# Single substitutions in a minibinder against a bacterial YtoQ family protein

The site on this bacterial YtoQ family protein posed a problem of mixed chemistry. A helix presented nonpolar surface among charged side chains, next to a strand and loops with backbone groups available for hydrogen bonding. A binder had to cover the nonpolar surface while leaving the charges solvated or paired.

Target sequence: MSLKLYLSGEIHTDWREQIIKGAAGLDVHFSGPVTDHEASDDCGVAIMGAEEDKFWHDHKGAKLNAIRTRKAISNADIVVVRFGDKYKQWNAAFDAGYASALGKSLIIMHGADHQHALKEVDAAALAVVETPNEVIRILTYVLDGKL

Starting binder, 92 residues: GEYSLITEYDGYLHLLVVDTDKKILTVYTGGPLTIDIDLTKEKTDLLVKMLKVAKSEDPDVTLDGKATVSNKDYTIYKLLKGNSFYMKIKKN

Folding the sequences together gives this model.
């Protein structure tokens, strides 16, 4: 059985790398943001042309990212959203809400100290985990029917 | 050491991992298979620089031209545009 996972949320650690590497040998395909300078900060400028107004730069990039995100979440079987420790991650909560509204199997990942703040997000999830390895265990169970 | 970068091919994420001691690039493509590409020292050093630039928001680092790493299954390109670069993977 082939699974499609969208990896949403925190971008300051290597948690996506850990999941992709740990899933080696599993029939799982991943989608998510691609981290490079032009794709993350200036994708609107590269695609729609340069703007002198800083406001329009921010909004062009956000609209293109939203289109990419919506398409990727719609095509996914499972959506993983990680909430990191360092930054407020309102966009991660937005992605979790969107995935939940579409009826996607949602996995929420965060440290234990965020349990209170994220309790309603966690309530929408099929699973709440703390580590990338726990995601790998879930995928292994689903694909192999083992625990 | 080990250096890694997530890139995209055909709508899906691929993970590139360079092991500088073994001089191997491993490509995790999803699905049941991974691809190992043997590297020369020169290609290893170049690829590590490319991965570090790809992860940096520091605009002072620039790579010239295109760089290519390949075996029979995959060709990996580094493309420059001003102070930015892209990494593209093609199946041969």
């Amino acid at each position: 059985m082939s699974l499609k996972l969208y990896l949403s949320g925190e971008i300051h650690t290597d948690w996506r790398e850990q999941i992709i590497k740990g899933a080696a040998g599993l029939d799982v395909h991943f989608s998510g943001p691609v981290t490079d300078h032009e794709a993350s900060d200036d994708c609107g400028v590269a695609i729609m042309g340069a703007e002198e107004d800083k406001f329009w730069h921010d909004h062009k990039g956000a609209k293109l990212n939203a289109i990419r995100t919506r398409k990727a979440i719609s095509n996914a079987d499972i959506v993983v959203v990680r909430f990191g420790d360092k930054y407020k991650q309102w966009n991660a909560a937005f992605d979790a809400g969107y995935a939940s509204a579409l009826g996607k199997s949602l996995i929420i990942m965060h440290g234990a100290d965020h349990q209170h703040a994220l309790k309603e997000v966690d309530a929408a999830a099929l699973a709440v985990v703390e580590t990338p390895n726990e995601v790998i265990r879930i995928l292994t169970y689903v694909l192999d029917g083992k625990l | 050491g080990e250096y890694s970068l997530i890139t995209e091919y055909d709508g899906y994420l691929h993970l590139l991992v360079v092991d500088t001691d073994k001089k191997i690039l491993t490509v995790y493509t999803g699905g049941p298979l991974t691809i190992d590409i043997d590297l020369t020292k020169e290609k290893t050093d170049l690829l590590v620089k490319m991965l570090k630039v790809a992860k940096s928001e520091d605009p002072d680092v620039t790579l010239d031209g295109k760089a290519t790493v390949s075996n029979k299954d995959y060709t990996i390109y580094k493309l420059l545009k001003g102070n930015s670069f892209y990494m593209k993977i093609k199946k041969n």

All structures were computer models, and all binding effects were predicted from them rather than measured.

In the starting design, the binder's I6, L15 and Y28 lay against the target helix running through R16, E17, I20, K21 and A24. The binder's Y12 and L13 met the target strand around F30, with backbone hydrogen bonds from L13 to F30 and from the binder's G31 to the target's V28. Salt bridges joined the binder's E2 and K81 to the target's K21 and E38, respectively. Each trial made one substitution in the best design so far.

## Trial 1: S84→N

Scoring of S84→N placed its predicted binding below that of the starting design. The serine, on the binder's seventh strand, had only grazed the target's H37 and E38. The asparagine variant could not be placed reliably on the target, and such marginal original contacts did not explain the decline.

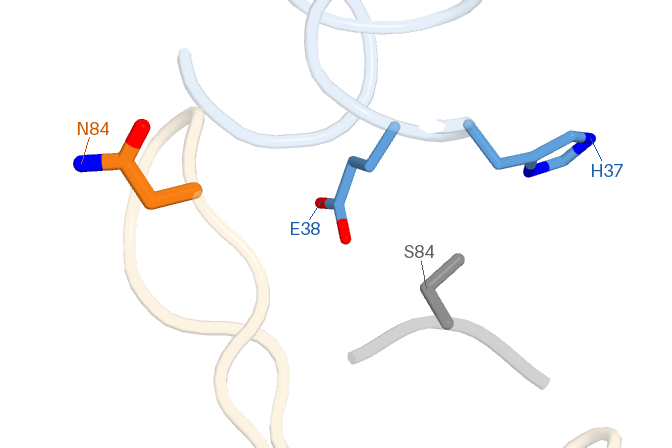
S84→N laid onto the earlier design's pose near target H37 and E38, with the old side chain gray, the new one orange and target residues blue. These views use one predicted model apiece and draw its polar contacts as dashes; some don't hold up in repeat predictions, and the text doesn't count them.

## Trial 2: I6→K

As for I6→K, the binder ended up with far worse predicted binding. The isoleucine, on the first strand, had rested against the target's R16, E17 and I20, whereas the lysine variant yielded no dependable binding geometry. A positive charge probably fitted poorly against nonpolar I20 and beside R16, despite the nearby E17.

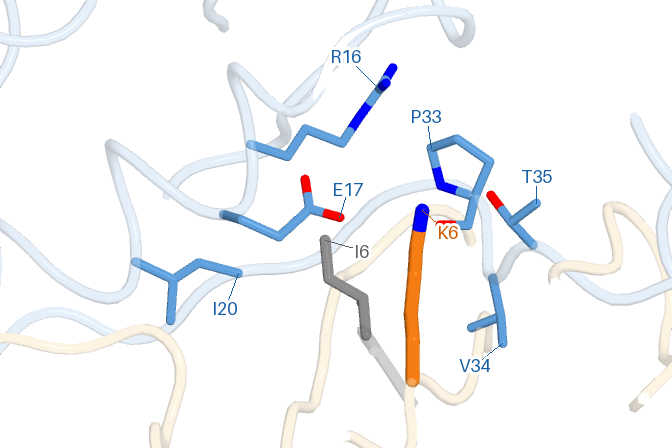
I6→K laid onto the earlier design's pose, with target R16, E17, I20, P33, V34 and T35.

## Trial 3: Y12→Q

With Y12→Q engineered into the binder, the target was predicted to find it a far looser partner. The tyrosine, on the second strand, had covered the target's H29 and F30, and with glutamine the position of the binder became uncertain. A flexible amide was probably a poor replacement for a broad ring against these aromatic residues.

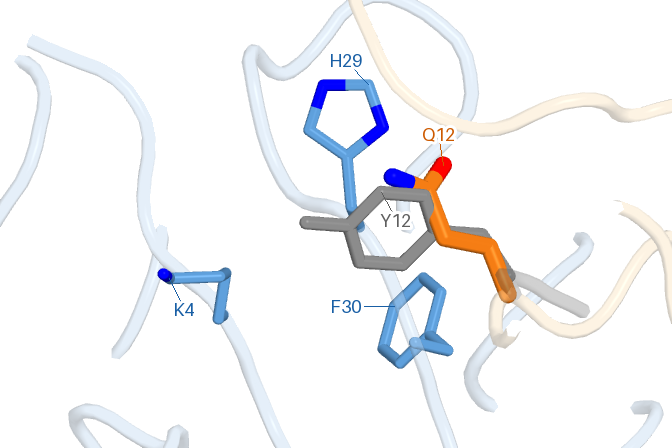
Y12→Q with target K4, H29 and F30.

## Trial 4: Y28→E

Scoring put Y28→E about level with the starting design in predicted binding, and it was not kept. The tyrosine, on the third strand, had leaned on the target's K21 and A24, while the glutamate only brushed I20 and A24. The binder shifted, and its L13 lost contact with the target's G32. The ring thus appeared dispensable in this design.

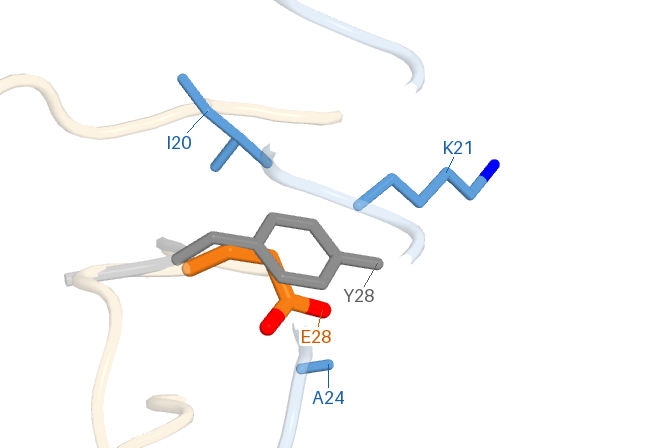
Y28→E with target I20, K21 and A24.

## Trial 5: K78→L

As for K78→L, the binder was predicted to bind far better, and this variant became the best design so far. Neither lysine nor leucine at this sixth-strand position made a persistent contact with the target, and the binder's L13 lost its contact with the target's G32. The contacts therefore did not explain the gain. Leucine may have favored the binder's own fold, but this was conjecture.

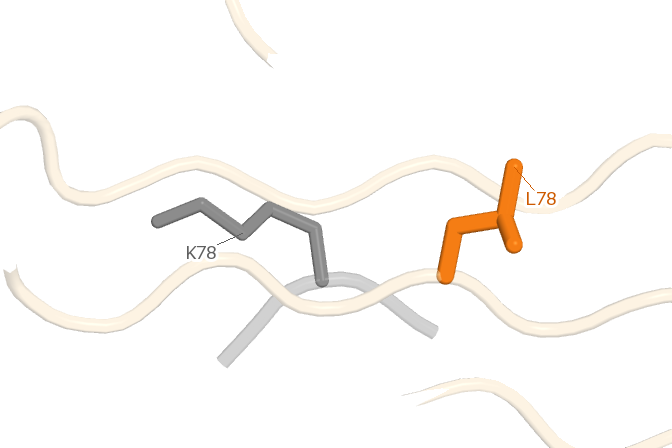
K78→L, with no target residue close enough to be drawn.

## Trial 6: S84→N

When S84→N was introduced again, now alongside L78, the target was expected to find the binder an essentially unchanged partner. Here the serine had formed a hydrogen bond with the target's D36, and the asparagine made no lasting contact. That bond seemed to matter little, and the contrast with trial 1 showed that a substitution's effect could depend on the design receiving it. Serine was retained.

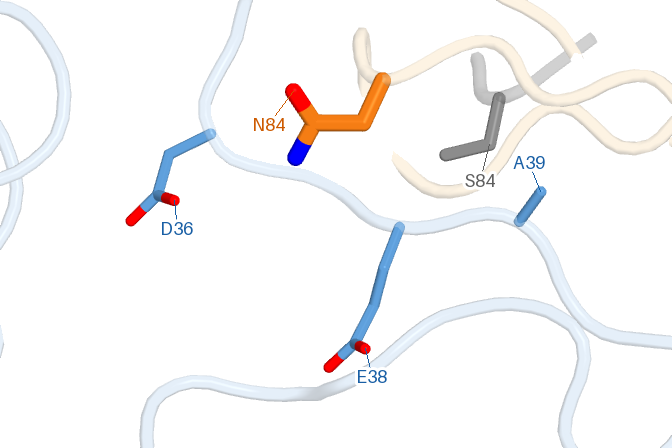
S84→N with target D36, E38 and A39.

## Trial 7: S84→R

Scoring of S84→R left predicted binding about level with the best design so far. In place of the serine's hydrogen bond to D36, the arginine lay along the target's D36 and E38 and formed salt bridges with E38 and D42. The binder's E57 also gained a hydrogen bond to the target's H12. Arginine complemented this acidic patch, but the cost of desolvating and ordering it may have cancelled the benefit. It was not kept.

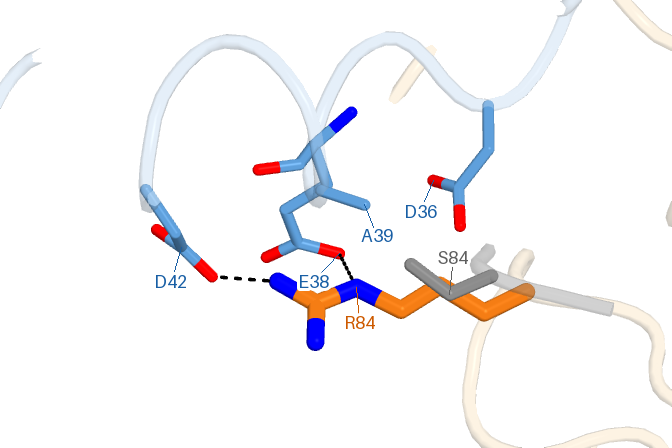
S84→R with target D36, E38, A39 and D42.

## Trial 8: L15→I

As for L15→I, modelled binding ended up far worse. Both side chains, on the second strand, contacted the target's E17, I20 and K21. However, the binder's I6 lost contact with I20, while its Y12 gained contact with F30. Isoleucine branches closer to the backbone than leucine does, which may have disturbed the joint fit of positions 6 and 15 around I20.

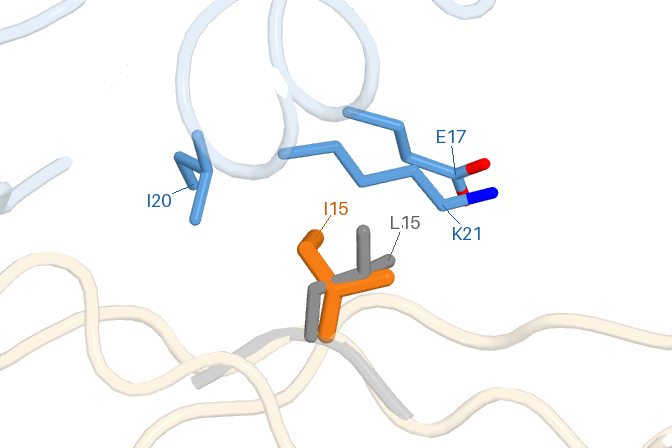
L15→I with target E17, I20 and K21.

## Trial 9: L15→R

With L15→R in the binder, the target was predicted to find it a much looser partner. The arginine reached the same residues as leucine and formed a salt bridge with the target's E17, but brought its charge close to K21. The binder moved, its Y12 and P32 gaining contacts with the target's F30 and D27, respectively. Its E2 lost the salt bridge to K21, I6 left R16, and Y28 left K21. Repulsion and disrupted packing plausibly outweighed the new ion pair.

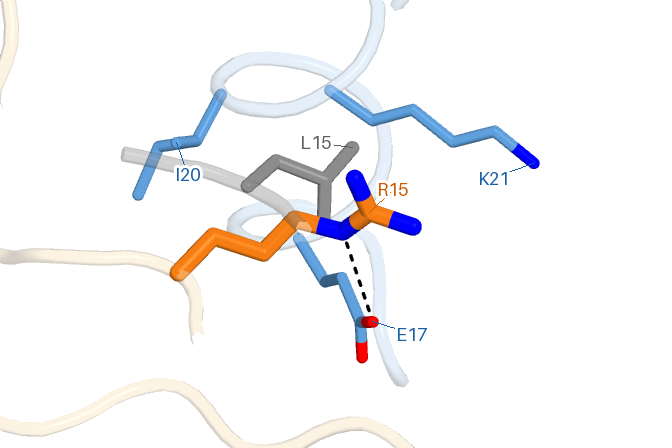
L15→R with target E17, I20 and K21.

## Trial 10: L15→F

Scoring placed L15→F below the best design so far in predicted binding. Phenylalanine still met the target's E17, I20 and K21, but the binder was displaced. Its E2 lost the salt bridge to K21, and its S4 and K55 lost a hydrogen bond and a salt bridge, respectively, to E17. Taken together, the substitutions at position 15 suggested that leucine's shape mattered as well as its nonpolar character.

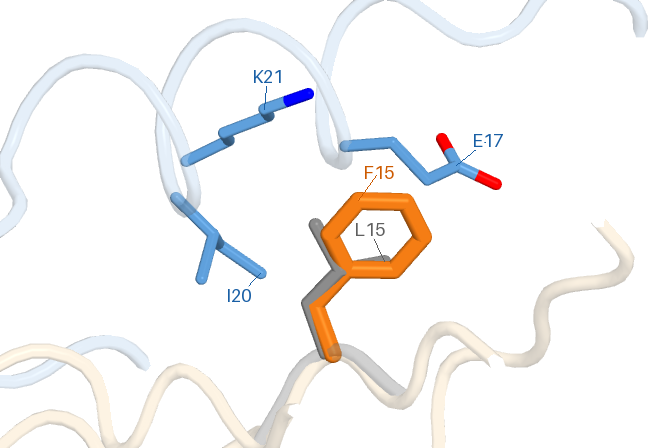
L15→F with target E17, I20 and K21.

## Trial 11: K81→H

As for K81→H, the binder was computed to bind about as well as before. In the best design so far, this sixth-strand lysine only skimmed the target's E38, and the histidine made no consistent contact. There was apparently little to lose here, and lysine stayed.

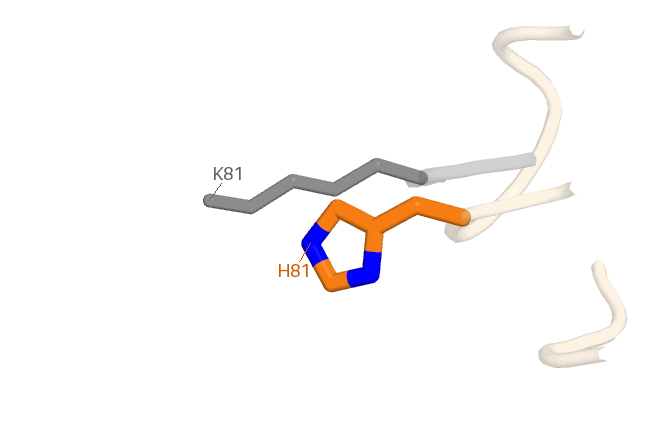
K81→H, with no target residue close enough to be drawn.

## Trial 12: I6→V

Given I6→V, the target was expected to hold the binder about as tightly as before. Valine kept the contacts with the target's E17 and I20 but no longer reached R16. The binder settled differently, and its E57 gained a hydrogen bond to the target's H12. Set beside the lysine result, this suggested that nonpolar cover of I20 mattered more than reach to R16. Isoleucine was retained.

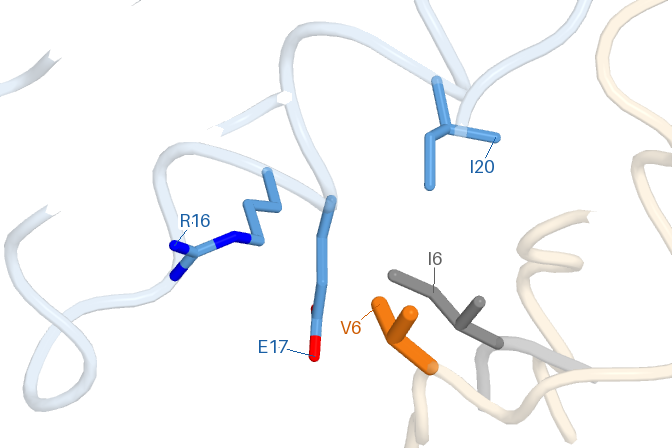
I6→V with target R16, E17 and I20.

## Trial 13: P32→F

Scoring of P32→F gave predicted binding about level with the best design so far. The proline, in a binder loop, had made only glancing contact with the target's G25 and L26. Phenylalanine, which has the backbone NH that proline lacks, formed a backbone hydrogen bond with L26 and lay against the target's H29. These additions brought no clear benefit, and the substitution was not kept.

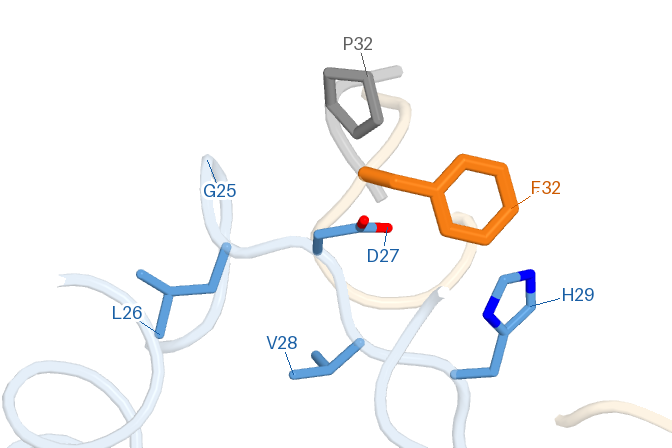
P32→F with target G25, L26, D27, V28 and H29.

## Trial 14: P32→G

As for P32→G, predicted binding ended up better, and the substitution was carried forward with K78→L. Glycine replaced the proline's slight contacts with a backbone hydrogen bond to the target's L26, next to the bond between the binder's G31 and the target's V28. Because phenylalanine had formed the same bond without a gain, the bond alone could not explain the result. Glycine's conformational freedom may have let the loop make it with less strain.

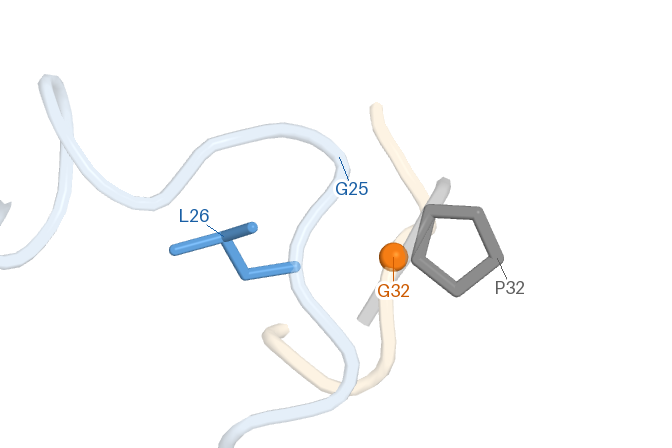
P32→G with target G25 and L26.

## Trial 15: E8→N

With E8→N built in, the target was predicted to find the binder a largely unchanged partner. The glutamate, on the first strand, had formed a salt bridge with the target's R68, whereas the shorter, neutral asparagine held no stable contact. The ion pair probably contributed little, as is common when water competes for both charges. Glutamate was retained.

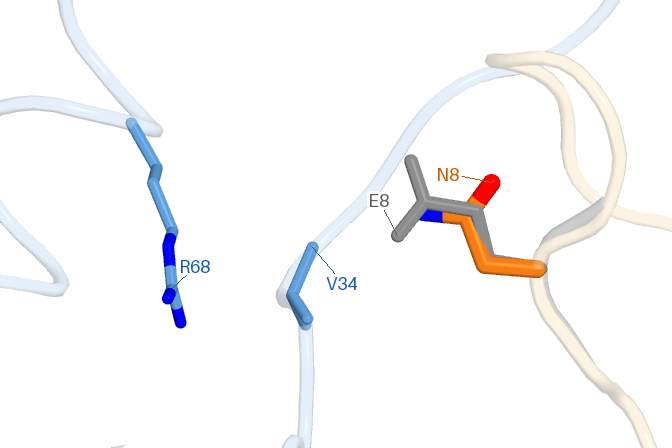
E8→N with target V34 and R68.

## Trial 16: Y28→D

Scoring ranked Y28→D below the best design so far in predicted binding. The tyrosine's packing against the target's K21 and A24 gave way to faint contacts with I20, K21 and A24. Aspartate may have held its charge too near this nonpolar surface while covering little of it. The longer glutamate had been tolerated, although in an earlier design, so the comparison was imperfect.

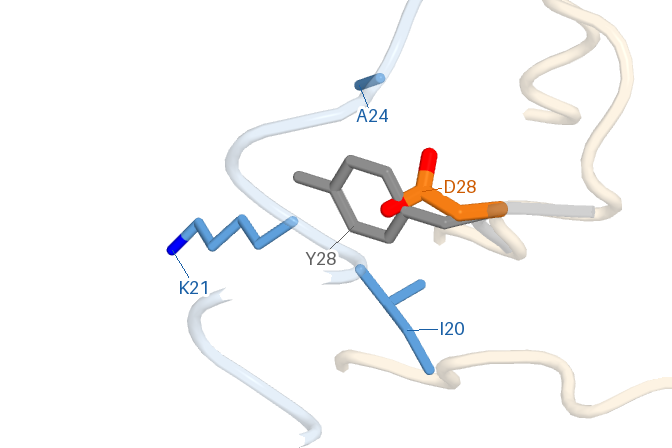
Y28→D with target I20, K21 and A24.

## Trial 17: Y28→W

As for Y28→W, the binder was predicted to bind worse. Tryptophan kept the contacts with the target's K21 and A24 and extended to I20, but the binder's L13 lost its own contact with I20. The larger ring may simply have crowded out a better-fitting neighbor.

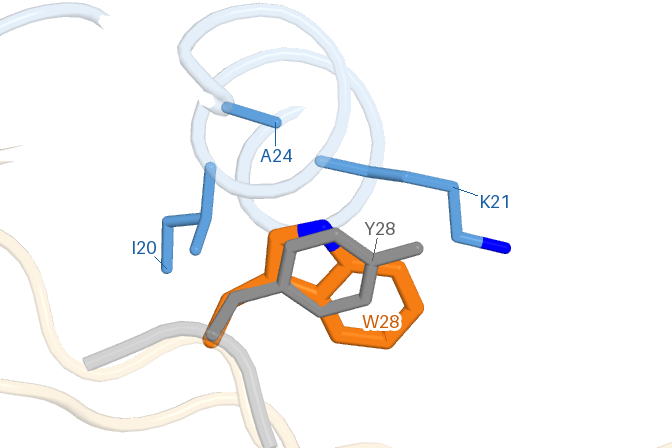
Y28→W with target I20, K21 and A24.

## The final design

The best design overall was that of trial 14, carrying K78→L + P32→G. Its predicted binding was far better than that of the starting design, and its interface was modelled with confidence.

Final sequence: GEYSLITEYDGYLHLLVVDTDKKILTVYTGGGLTIDIDLTKEKTDLLVKMLKVAKSEDPDVTLDGKATVSNKDYTIYLLLKGNSFYMKIKKN

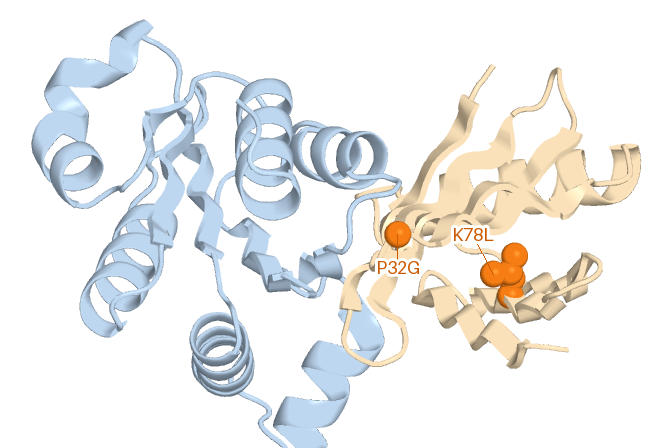
The final complex, with the target pale blue, the binder pale orange and the side chains that differ from the start shown as orange spheres.

## What the target wanted from a binder

The predictions favored closely fitted nonpolar side chains around the target's I20. Binder position 15 did best with leucine, ahead of isoleucine, phenylalanine and arginine. Position 6 accepted isoleucine or valine but not lysine. Tyrosine suited position 28, where glutamate was tolerated in the starting design but aspartate and tryptophan were later disfavored.

Along the target's strand and adjoining loop, the models favored tyrosine over glutamine at binder position 12, against H29 and F30, and glycine at position 32. The binder's L13, G31 and G32 made backbone hydrogen bonds to the target's F30, V28 and L26, respectively, although positions 13 and 31 were never varied. Leucine was strongly favored over lysine at position 78, for reasons the interface did not reveal.

The binder's E2, S4 and K55 paired with the target's K21 and E17 but were not tested directly, and adding or removing salt bridges at positions 84 and 8 made little predicted difference. Above all, the predictions argued against placing positive charge near I20, or changing a side chain's shape there in ways that displaced its neighbors.